The target is the glutathione-dependent formaldehyde-activating protein GFA from Burkholderiaceae.

Target sequence: MNRDAIHEGHCACGAVRVRVFAEPKDVNLCHCMTCRRIHGAPFGVYAIFERDAVDVSGDTIAWQSSPTGRRHHCPACGSPVYLAFDGVAEIEVPTGIFDEIGLYPPAYEIWCRTAEPWHDDQGRPRYVRSRPQ

Starting minibinder sequence: NLIQEYLDDEILKKFGGVFVNQDTGRIYRLETKEALREAIKNGLVDPQDVIEHVHLPELRAVILSVLEEMEDDPEIREILKRFR

Here is the predicted structure of the unmutated complex.
Amino acid sequence: MNRDAIHEGHCACGAVRVRVFAEPKDVNLCHCMTCRRIHGAPFGVYAIFERDAVDVSGDTIAWQSSPTGRRHHCPACGSPVYLAFDGVAEIEVPTGIFDEIGLYPPAYEIWCRTAEPWHDDQGRPRYVRSRPQ
Amino acid sequence: NLIQEYLDDEILKKFGGVFVNQDTGRIYRLETKEALREAIKNGLVDPQDVIEHVHLPELRAVILSVLEEMEDDPEIREILKRFR
Repeated sequence: MNRDAIHEGHCACGAVRVRVFAEPKDVNLCHCMTCRRIHGAPFGVYAIFERDAVDVSGDTIAWQSSPTGRRHHCPACGSPVYLAFDGVAEIEVPTGIFDEIGLYPPAYEIWCRTAEPWHDDQGRPRYVRSRPQ
Repeated sequence: NLIQEYLDDEILKKFGGVFVNQDTGRIYRLETKEALREAIKNGLVDPQDVIEHVHLPELRAVILSVLEEMEDDPEIREILKRFR
């Protein structure tokens, strides 16, 4: 069965491709130190999808970054391409890998205790840790 | 009981025993309940961070049991109210 992806992206070298077939459930901007180090940037922005709405092609290597969190990277160029948690039917894709600019503005910010002091939240809701359920 | 403590430690090992300090990004391998408890007591990892986003029932139960052993701390009591 063929589906047309609504958006696509890839790692820096192109070896790993990501195609999405639905809108994300959520988009956050994360200031935690792990996100900063993984991205080499002051924060990461993640679009959260149902797992079955995302196709990842190409080989990745996984690194366990938390009790159940696994961060997948391109083995050739090192780009982070997705994050998944054991037992959770969701997949988180760094928005920077998508080809189109402007796709997924973050709706809120998490882990703000380690946000850069010059960061402008643009009035987004801010949480010290993750968003309360 | 000692059998349950052994089984709980095996669950931590099964899932890698990886915990993170979200303020520093430092990773700790904590493969026993005693190690996890001591890491929380000594401020190496935050008691809320260790349970947050843990949805696997058997791992979640072990982490909650560690936090329950530390209920004399008011912060941990509040975390237990949120995550039980």

All structures and binding effects here are computed predictions, not measurements.

## Candidate 1: Gln48

Binder Gln48 rests against target Arg129. Can I order Gln48 to Glu without worrying about losing binding?

Prediction: Yes, binding should hold steady. Despite its opposite charge, Glu only grazes Arg129, which may be why little changes. The starting design remains the baseline.

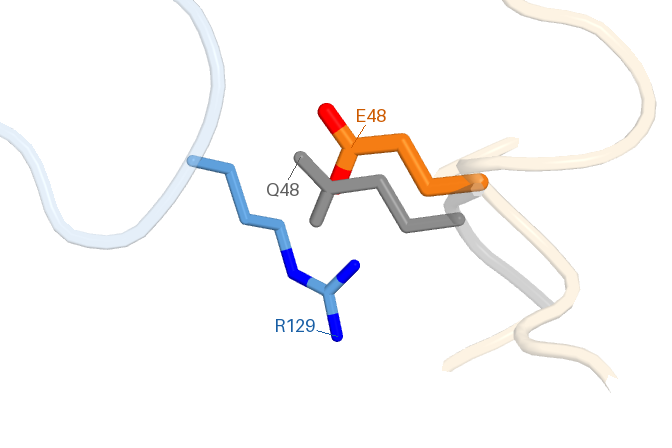
Gln48 to Glu beside target Arg129, with the old side chain gray, the new one orange and the target blue. Here and below, any dashes link polar atoms that lie close in one sampled model; the text goes by what most predictions agree on, which may be fewer bonds.

## Candidate 2: Glu52

Binder Glu52, in a loop, hydrogen-bonds to target Ser130. Does Glu52 to Trp raise binding?

Prediction: It doesn't; it lowers it. No reliable binding pose emerges, perhaps because a bulky ring cannot stand in for that polar contact.

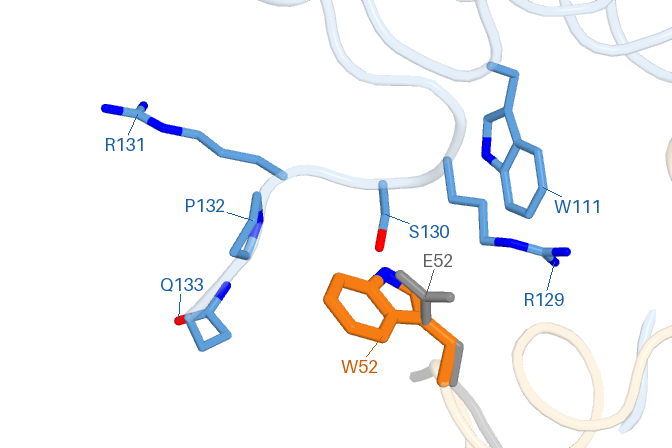
Glu52 to Trp, overlaid on the earlier pose near target Trp111, Arg129 and Ser130.

## Candidate 3: Phe19, Leu56, Leu59

Binder Phe19 touches target Pro67, Leu56 meets target Asp86 and Gly87, and Leu59 skims target Pro67 and Thr68. Is binding impaired by Phe19 to His, Leu56 to Glu and Leu59 to Gln?

Prediction: Yes, impaired, and the pose is uncertain. Making these hydrophobic residues polar may spoil their packing, though no single replacement can be blamed.

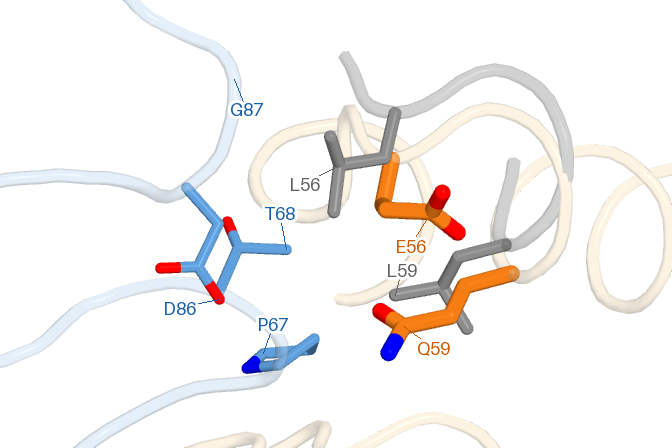
Leu56 to Glu and Leu59 to Gln, overlaid on the earlier pose near target Pro67, Thr68, Asp86 and Gly87.

## Candidate 4: Phe19, Asp23, Leu59

Binder Asp23 forms a salt bridge with target Arg113, while Phe19 and Leu59 sit by target Pro67. Should a variant with Phe19 to Met, Asp23 to Glu and Leu59 to Asn bind worse than the baseline?

Prediction: Yes, worse. Without a dependable pose, altered packing and the longer acid are both plausible causes.

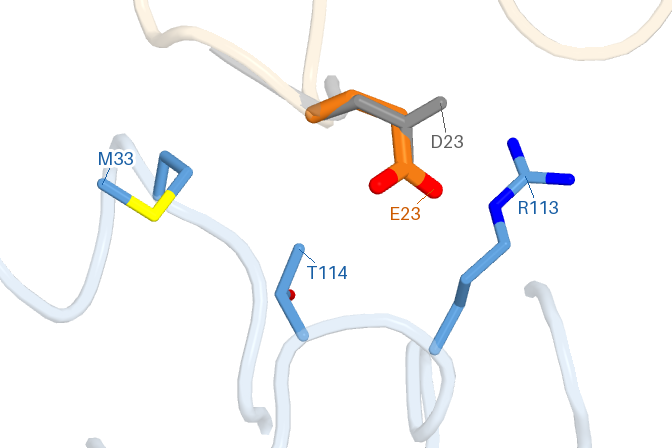
Asp23 to Glu, overlaid on the earlier pose near target Met33, Arg113 and Thr114.

## Candidate 5: Val18

Val18, on the binder's first strand, lies against target Gln64 and Ser66. Does Val18 to Ile make this binder stickier?

Prediction: No, less sticky. The binder cannot be placed with confidence; possibly this spot has no room for an extra carbon.

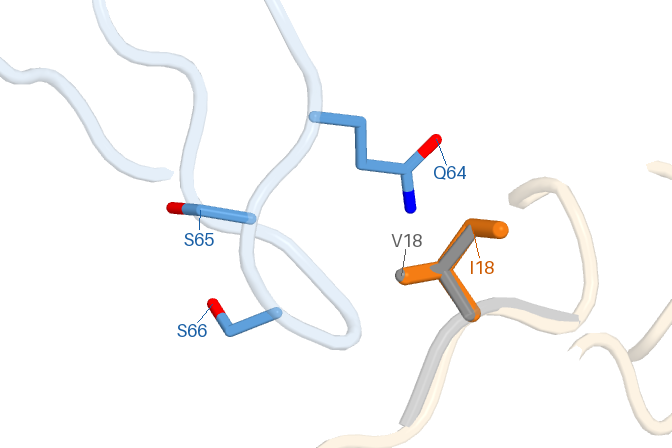
Val18 to Ile beside target Gln64, Ser65 and Ser66.

## Candidate 6: Gln48

Gln48 reaches target Arg129 from the binder's third helix. Is Gln48 to Arg likely to strengthen binding?

Prediction: No, probably neutral. The new Arg still leans on Arg129 despite their like charges. Since Glu is also neutral, charge here seems to matter little.

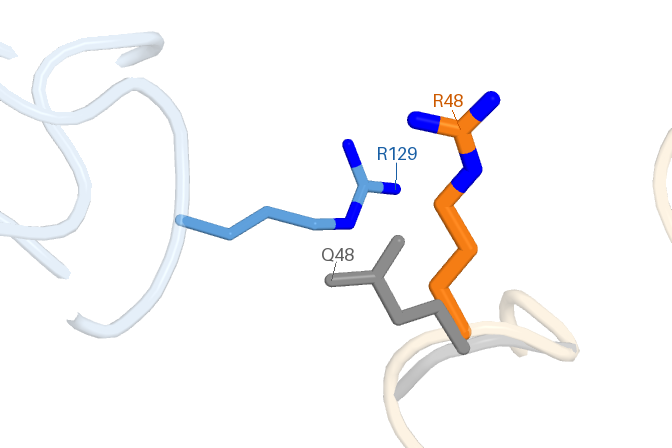
Gln48 to Arg beside target Arg129.

## Candidate 7: Thr24

Binder Thr24, in a loop, makes a backbone hydrogen bond to target Arg37. Can I order Thr24 to Trp without risking binding?

Prediction: No, binding likely drops. The model settles on no clear pose, and the large ring may crowd the loop that positions this bond.

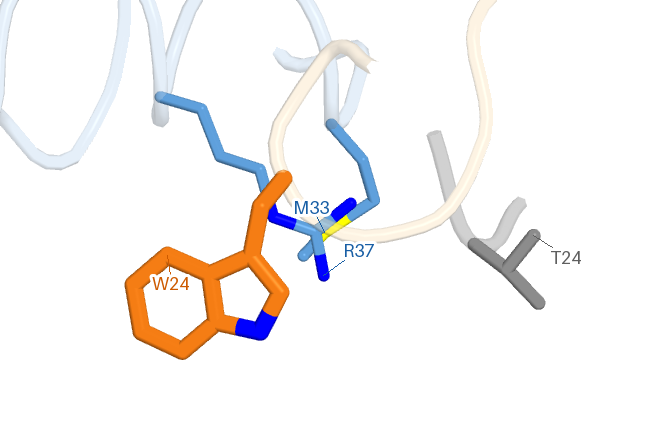
Thr24 to Trp, overlaid on the earlier pose near target Met33 and Arg37.

## Candidate 8: His53

Binder His53, in a loop, sits against target Phe85. Does His53 to Tyr raise binding?

Prediction: It does, and this becomes the baseline. Tyr contacts target Trp111 and Ser130 instead, while binder Asp49 gains a salt bridge to target Arg113. The larger ring may help seat the binder around Trp111.

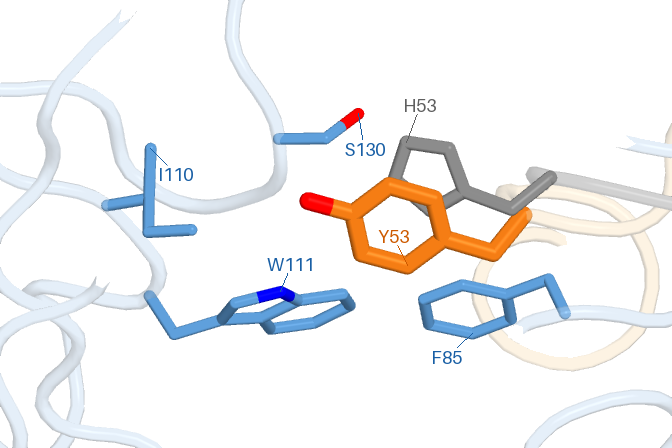
His53 to Tyr among target Phe85, Ile110, Trp111 and Ser130.

## Candidate 9: Tyr53

Binder Tyr53 now touches target Trp111 and Ser130. Is binding impaired by Tyr53 to Met?

Prediction: Not at all; it's enhanced, and Met is carried forward. It only brushes target Ser66, Pro67 and Trp111, and binder Glu52 loses its bond to Ser130. The benefit may be indirect, as binder Ile27 and Leu56 pick up target Ser65 and Thr68, respectively.

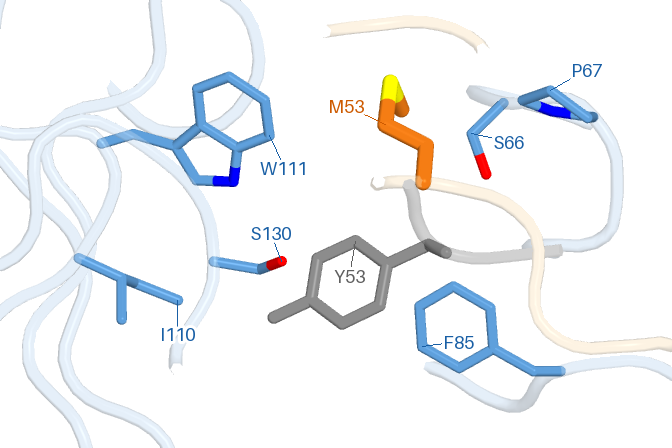
Tyr53 to Met among target Ser66, Pro67, Trp111 and Ser130.

## Candidate 10: Gln22, Asp23, Glu52, Met53

Binder Gln22, Asp23 and Glu52 meet target Trp111, Arg113 and Arg129, respectively, while Met53 makes only light contact. Should Gln22 to Met, Asp23 to Tyr, Glu52 to Asp and Met53 to Ser make binding worse?

Prediction: No, about the same, so the baseline stays. Met22 adds target Cys32, and Tyr23 lies against Trp111 and Arg113. This packing may offset the lost salt bridges to Arg113 and Asp52's lack of steady contact.

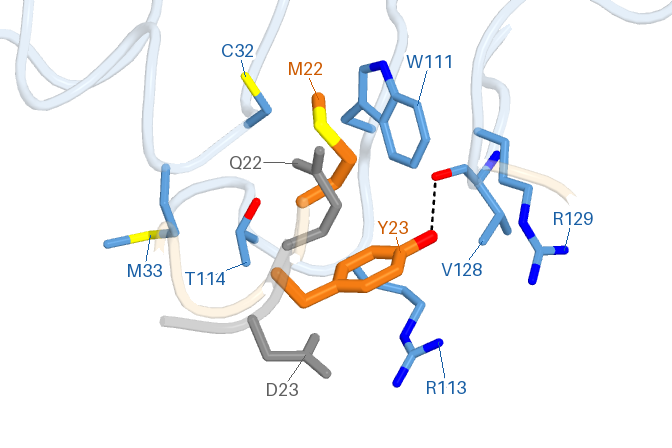
Asp23 to Tyr and Gln22 to Met near target Cys32, Trp111 and Arg113.

## Candidate 11: Gln48, Met53, Ile63

Binder Gln48 touches target Arg129, Met53 skims the target, and Ile63 has no steady contact. Do Gln48 to Glu, Met53 to Tyr and Ile63 to Val make the binder stickier?

Prediction: No, less sticky. Glu48 forms a salt bridge with Arg129, and Tyr53 nestles against target Ser66, Pro67, Phe85 and Trp111, so the contacts don't explain the loss.

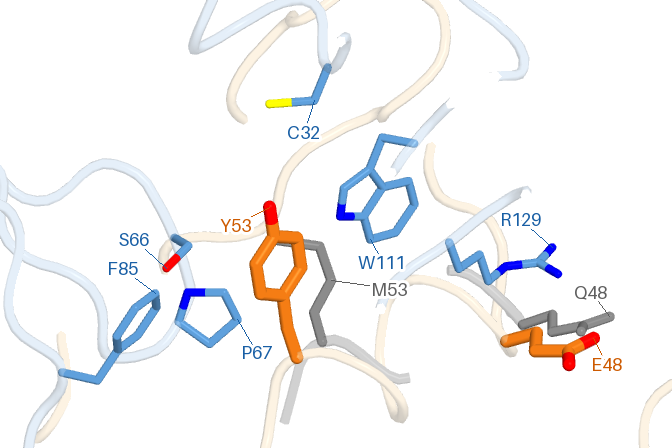
Met53 to Tyr and Gln48 to Glu near target Pro67, Phe85, Trp111 and Arg129.

## Candidate 12: Leu56

Binder Leu56, in a loop, rests on target Thr68. Is Leu56 to Ile likely to strengthen binding?

Prediction: No, it probably weakens it greatly. Ile shifts to target Pro67, binder Phe19 loses its contact there, and binder Asp49 loses its salt bridge to target Arg113. Branching nearer the backbone may disturb how this particular baseline sits.

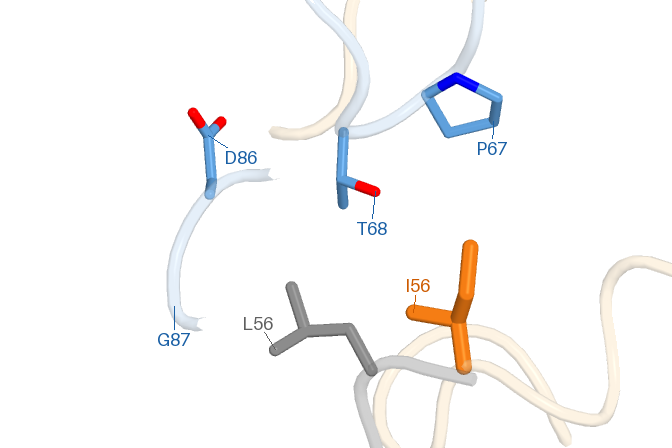
Leu56 to Ile near target Pro67, Thr68, Asp86 and Gly87.

## Candidate 13: Val20, Ile27, Met53, Leu56

On the binder's strands, Val20 touches target Ser66, and Ile27 meets target Trp63 and Ser65. Binder Met53 grazes the surface and Leu56 touches target Thr68. Can I safely order Val20 to Tyr, Ile27 to Thr, Met53 to Tyr and Leu56 to Ile?

Prediction: Yes, binding should improve, and all four join the baseline. Tyr20 keeps Ser66 and Thr27 keeps Trp63. Tyr53 meets target Phe85 and makes a backbone hydrogen bond to Thr68, while Ile56 reaches target Asp86. Binder Gln22 and Asp23 gain hydrogen bonds to target Met33 and Trp111. Ile56, harmful alone, apparently depends on its neighbors.

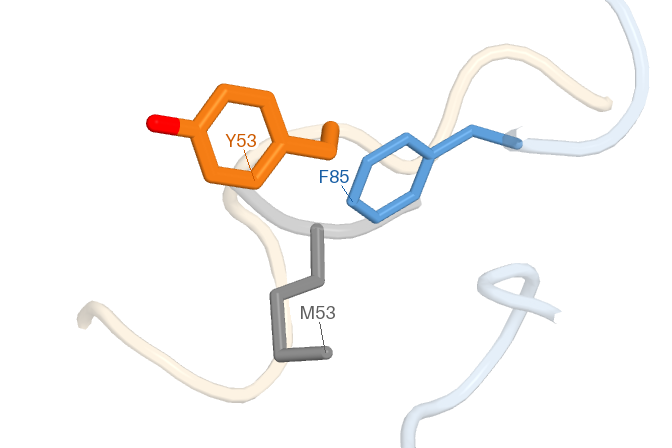
Met53 to Tyr beside target Phe85, with the old binder overlaid on the new pose.

## Candidate 14: Phe19, Asp46, Glu52

Binder Phe19 touches target Pro67, Asp46 pairs with target Arg129, and Glu52 again hydrogen-bonds to target Ser130. Do Phe19 to Trp, Asp46 to Gln and Glu52 to Gln raise binding?

Prediction: They don't; they lower it sharply. No trustworthy pose emerges. Crowding at Pro67 is one possibility, but the three effects cannot be separated.

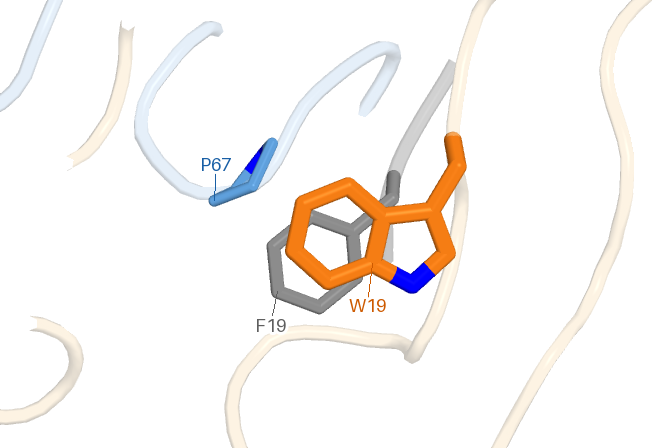
Phe19 to Trp beside target Pro67.

## Candidate 15: Ile63

Ile63, in the binder's fourth helix, makes no lasting target contact. Is binding impaired by Ile63 to Val?

Prediction: Yes, impaired. Val makes none either, so the interface offers no explanation. The smaller side chain might loosen the binder's own packing, which could also contribute in candidate 11.

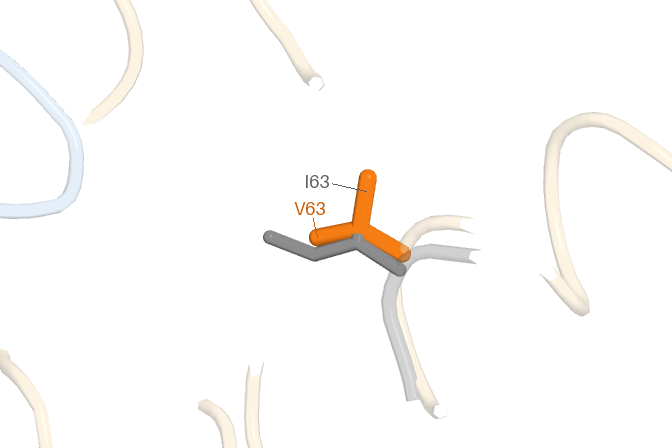
Ile63 to Val, with no target residue close enough to draw.

## Candidate 16: Glu52

Binder Glu52 hydrogen-bonds to target Ser130. Should the Glu52 to Ala variant bind worse than the baseline?

Prediction: Yes, worse. Ala has no steady target contact, and the missing bond probably outweighs a new one between binder Gln48 and target Arg129.

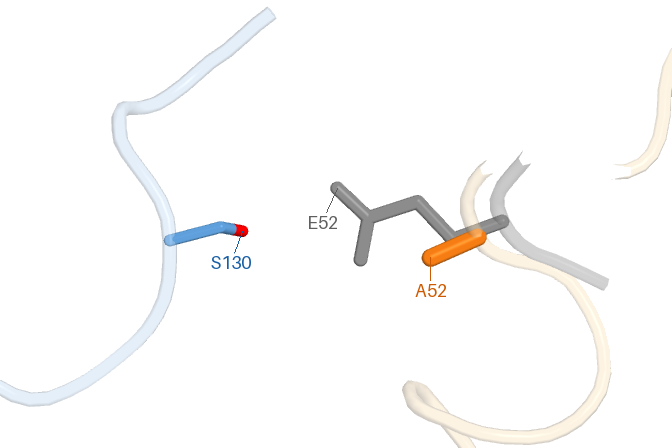
Glu52 to Ala beside target Ser130.

## Candidate 17: Phe15, Asp46, Val50

Binder Phe15 makes a backbone hydrogen bond to target Gln64, Asp46 forms a salt bridge with target Arg129, and Val50 grazes target Pro67. Do Phe15 to His, Asp46 to Gln and Val50 to Ala make the binder stickier?

Prediction: Yes, stickier, and all three are kept. His15 and Ala50 preserve the old contacts, while Gln46 gives up the salt bridge. Binder Tyr20 and Asp23 gain packing against target Pro67 and Arg113, suggesting a better overall fit.

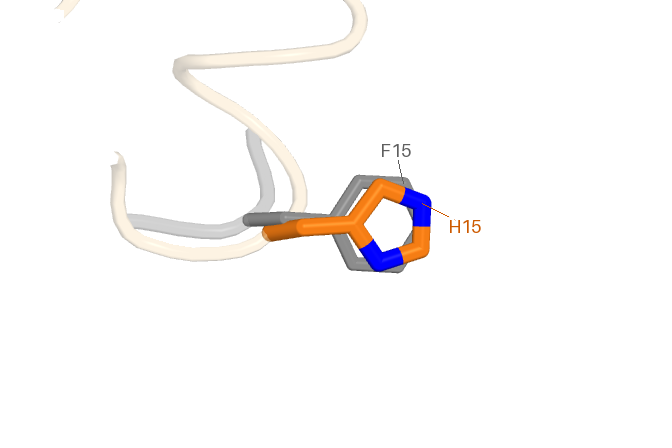
Phe15 to His, with no target residue close enough to draw.

## Candidate 18: Asp49, Ile56, Leu59

Binder Asp49 skims target Pro67 and Trp111, Ile56 touches target Asp86, and Leu59 rests on Pro67. Are Asp49 to Leu, Ile56 to Tyr and Leu59 to Met likely to strengthen binding?

Prediction: No, they probably weaken it severely. The pose is unresolved, so excess bulk at position 56 is only one possible cause.

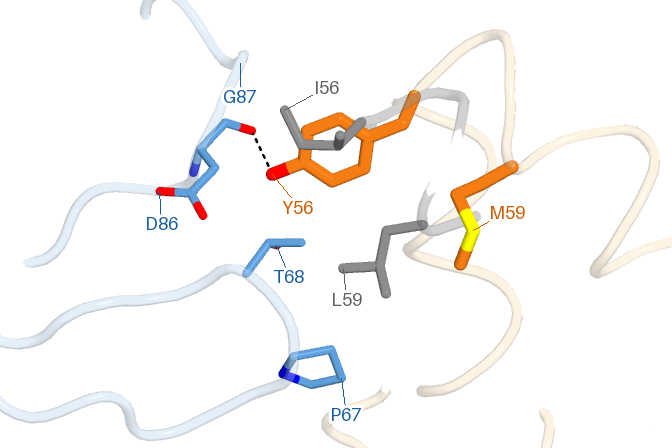
Ile56 to Tyr and Leu59 to Met near target Pro67, Thr68, Asp86 and Gly87.

## Candidate 19: His15, Tyr20, Gln46, Gln48

Binder His15 and Gln48 hydrogen-bond to target Gln64 and Ser130, respectively. Tyr20 covers target Ser66 and Pro67, and Gln46 brushes target Trp111 and Arg129. Can I order His15 to Phe, Tyr20 to Val, Gln46 to Asp and Gln48 to Glu without losing binding?

Prediction: No, binding likely drops steeply. Binder Asp46, Glu48 and Asp49 all form salt bridges with Arg129, but Val20 hardly reaches the target. Clustering acids around one arginine may not repay the lost packing.

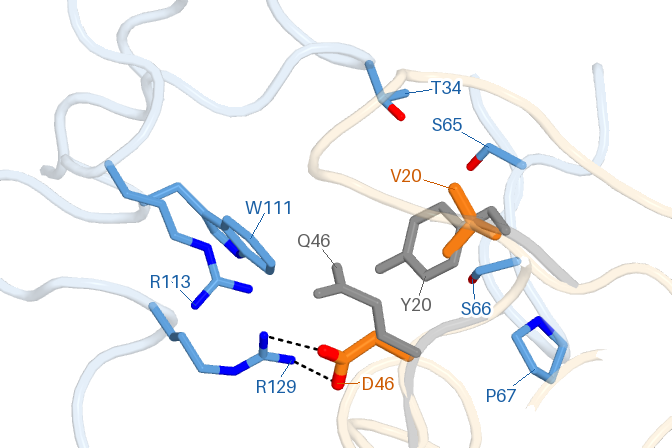
Tyr20 to Val and Gln46 to Asp near target Ser66, Pro67, Trp111 and Arg129.

## What this target wants

Candidate 17 is the best design, predicted to bind far better than the start, with a confidently modelled interface.

Final sequence: NLIQEYLDDEILKKHGGVFYNQDTGRTYRLETKEALREAIKNGLVQPQDAIEYVHIPELRAVILSVLEEMEDDPEIREILKRFR

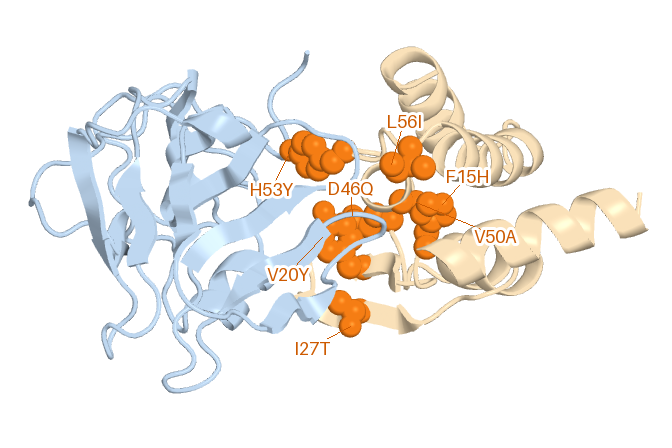
The final complex, with the target pale blue, the binder pale orange and side chains that differ from the start as orange spheres.

The predictions favor hydrophobic and aromatic packing along target Gln64 to Pro67, supplied by binder Val18, Phe19, Tyr20 and Leu59. Binder Tyr53 and Ile56 extend it to target Phe85 and Asp86, though both depend on the accompanying replacements.

They also favor a polar binder loop, Gln22 to Thr24, bonding to target Met33, Arg37, Trp111 and Arg113, plus Glu52 reaching target Ser130. Binder Ile63 is worth keeping even without a steady target contact.

They argue against Trp at binder positions 24 and 52, Ile at 18 and, less certainly, polar replacements at 19, 56 and 59. Extra salt bridges to target Arg129 show no predicted benefit.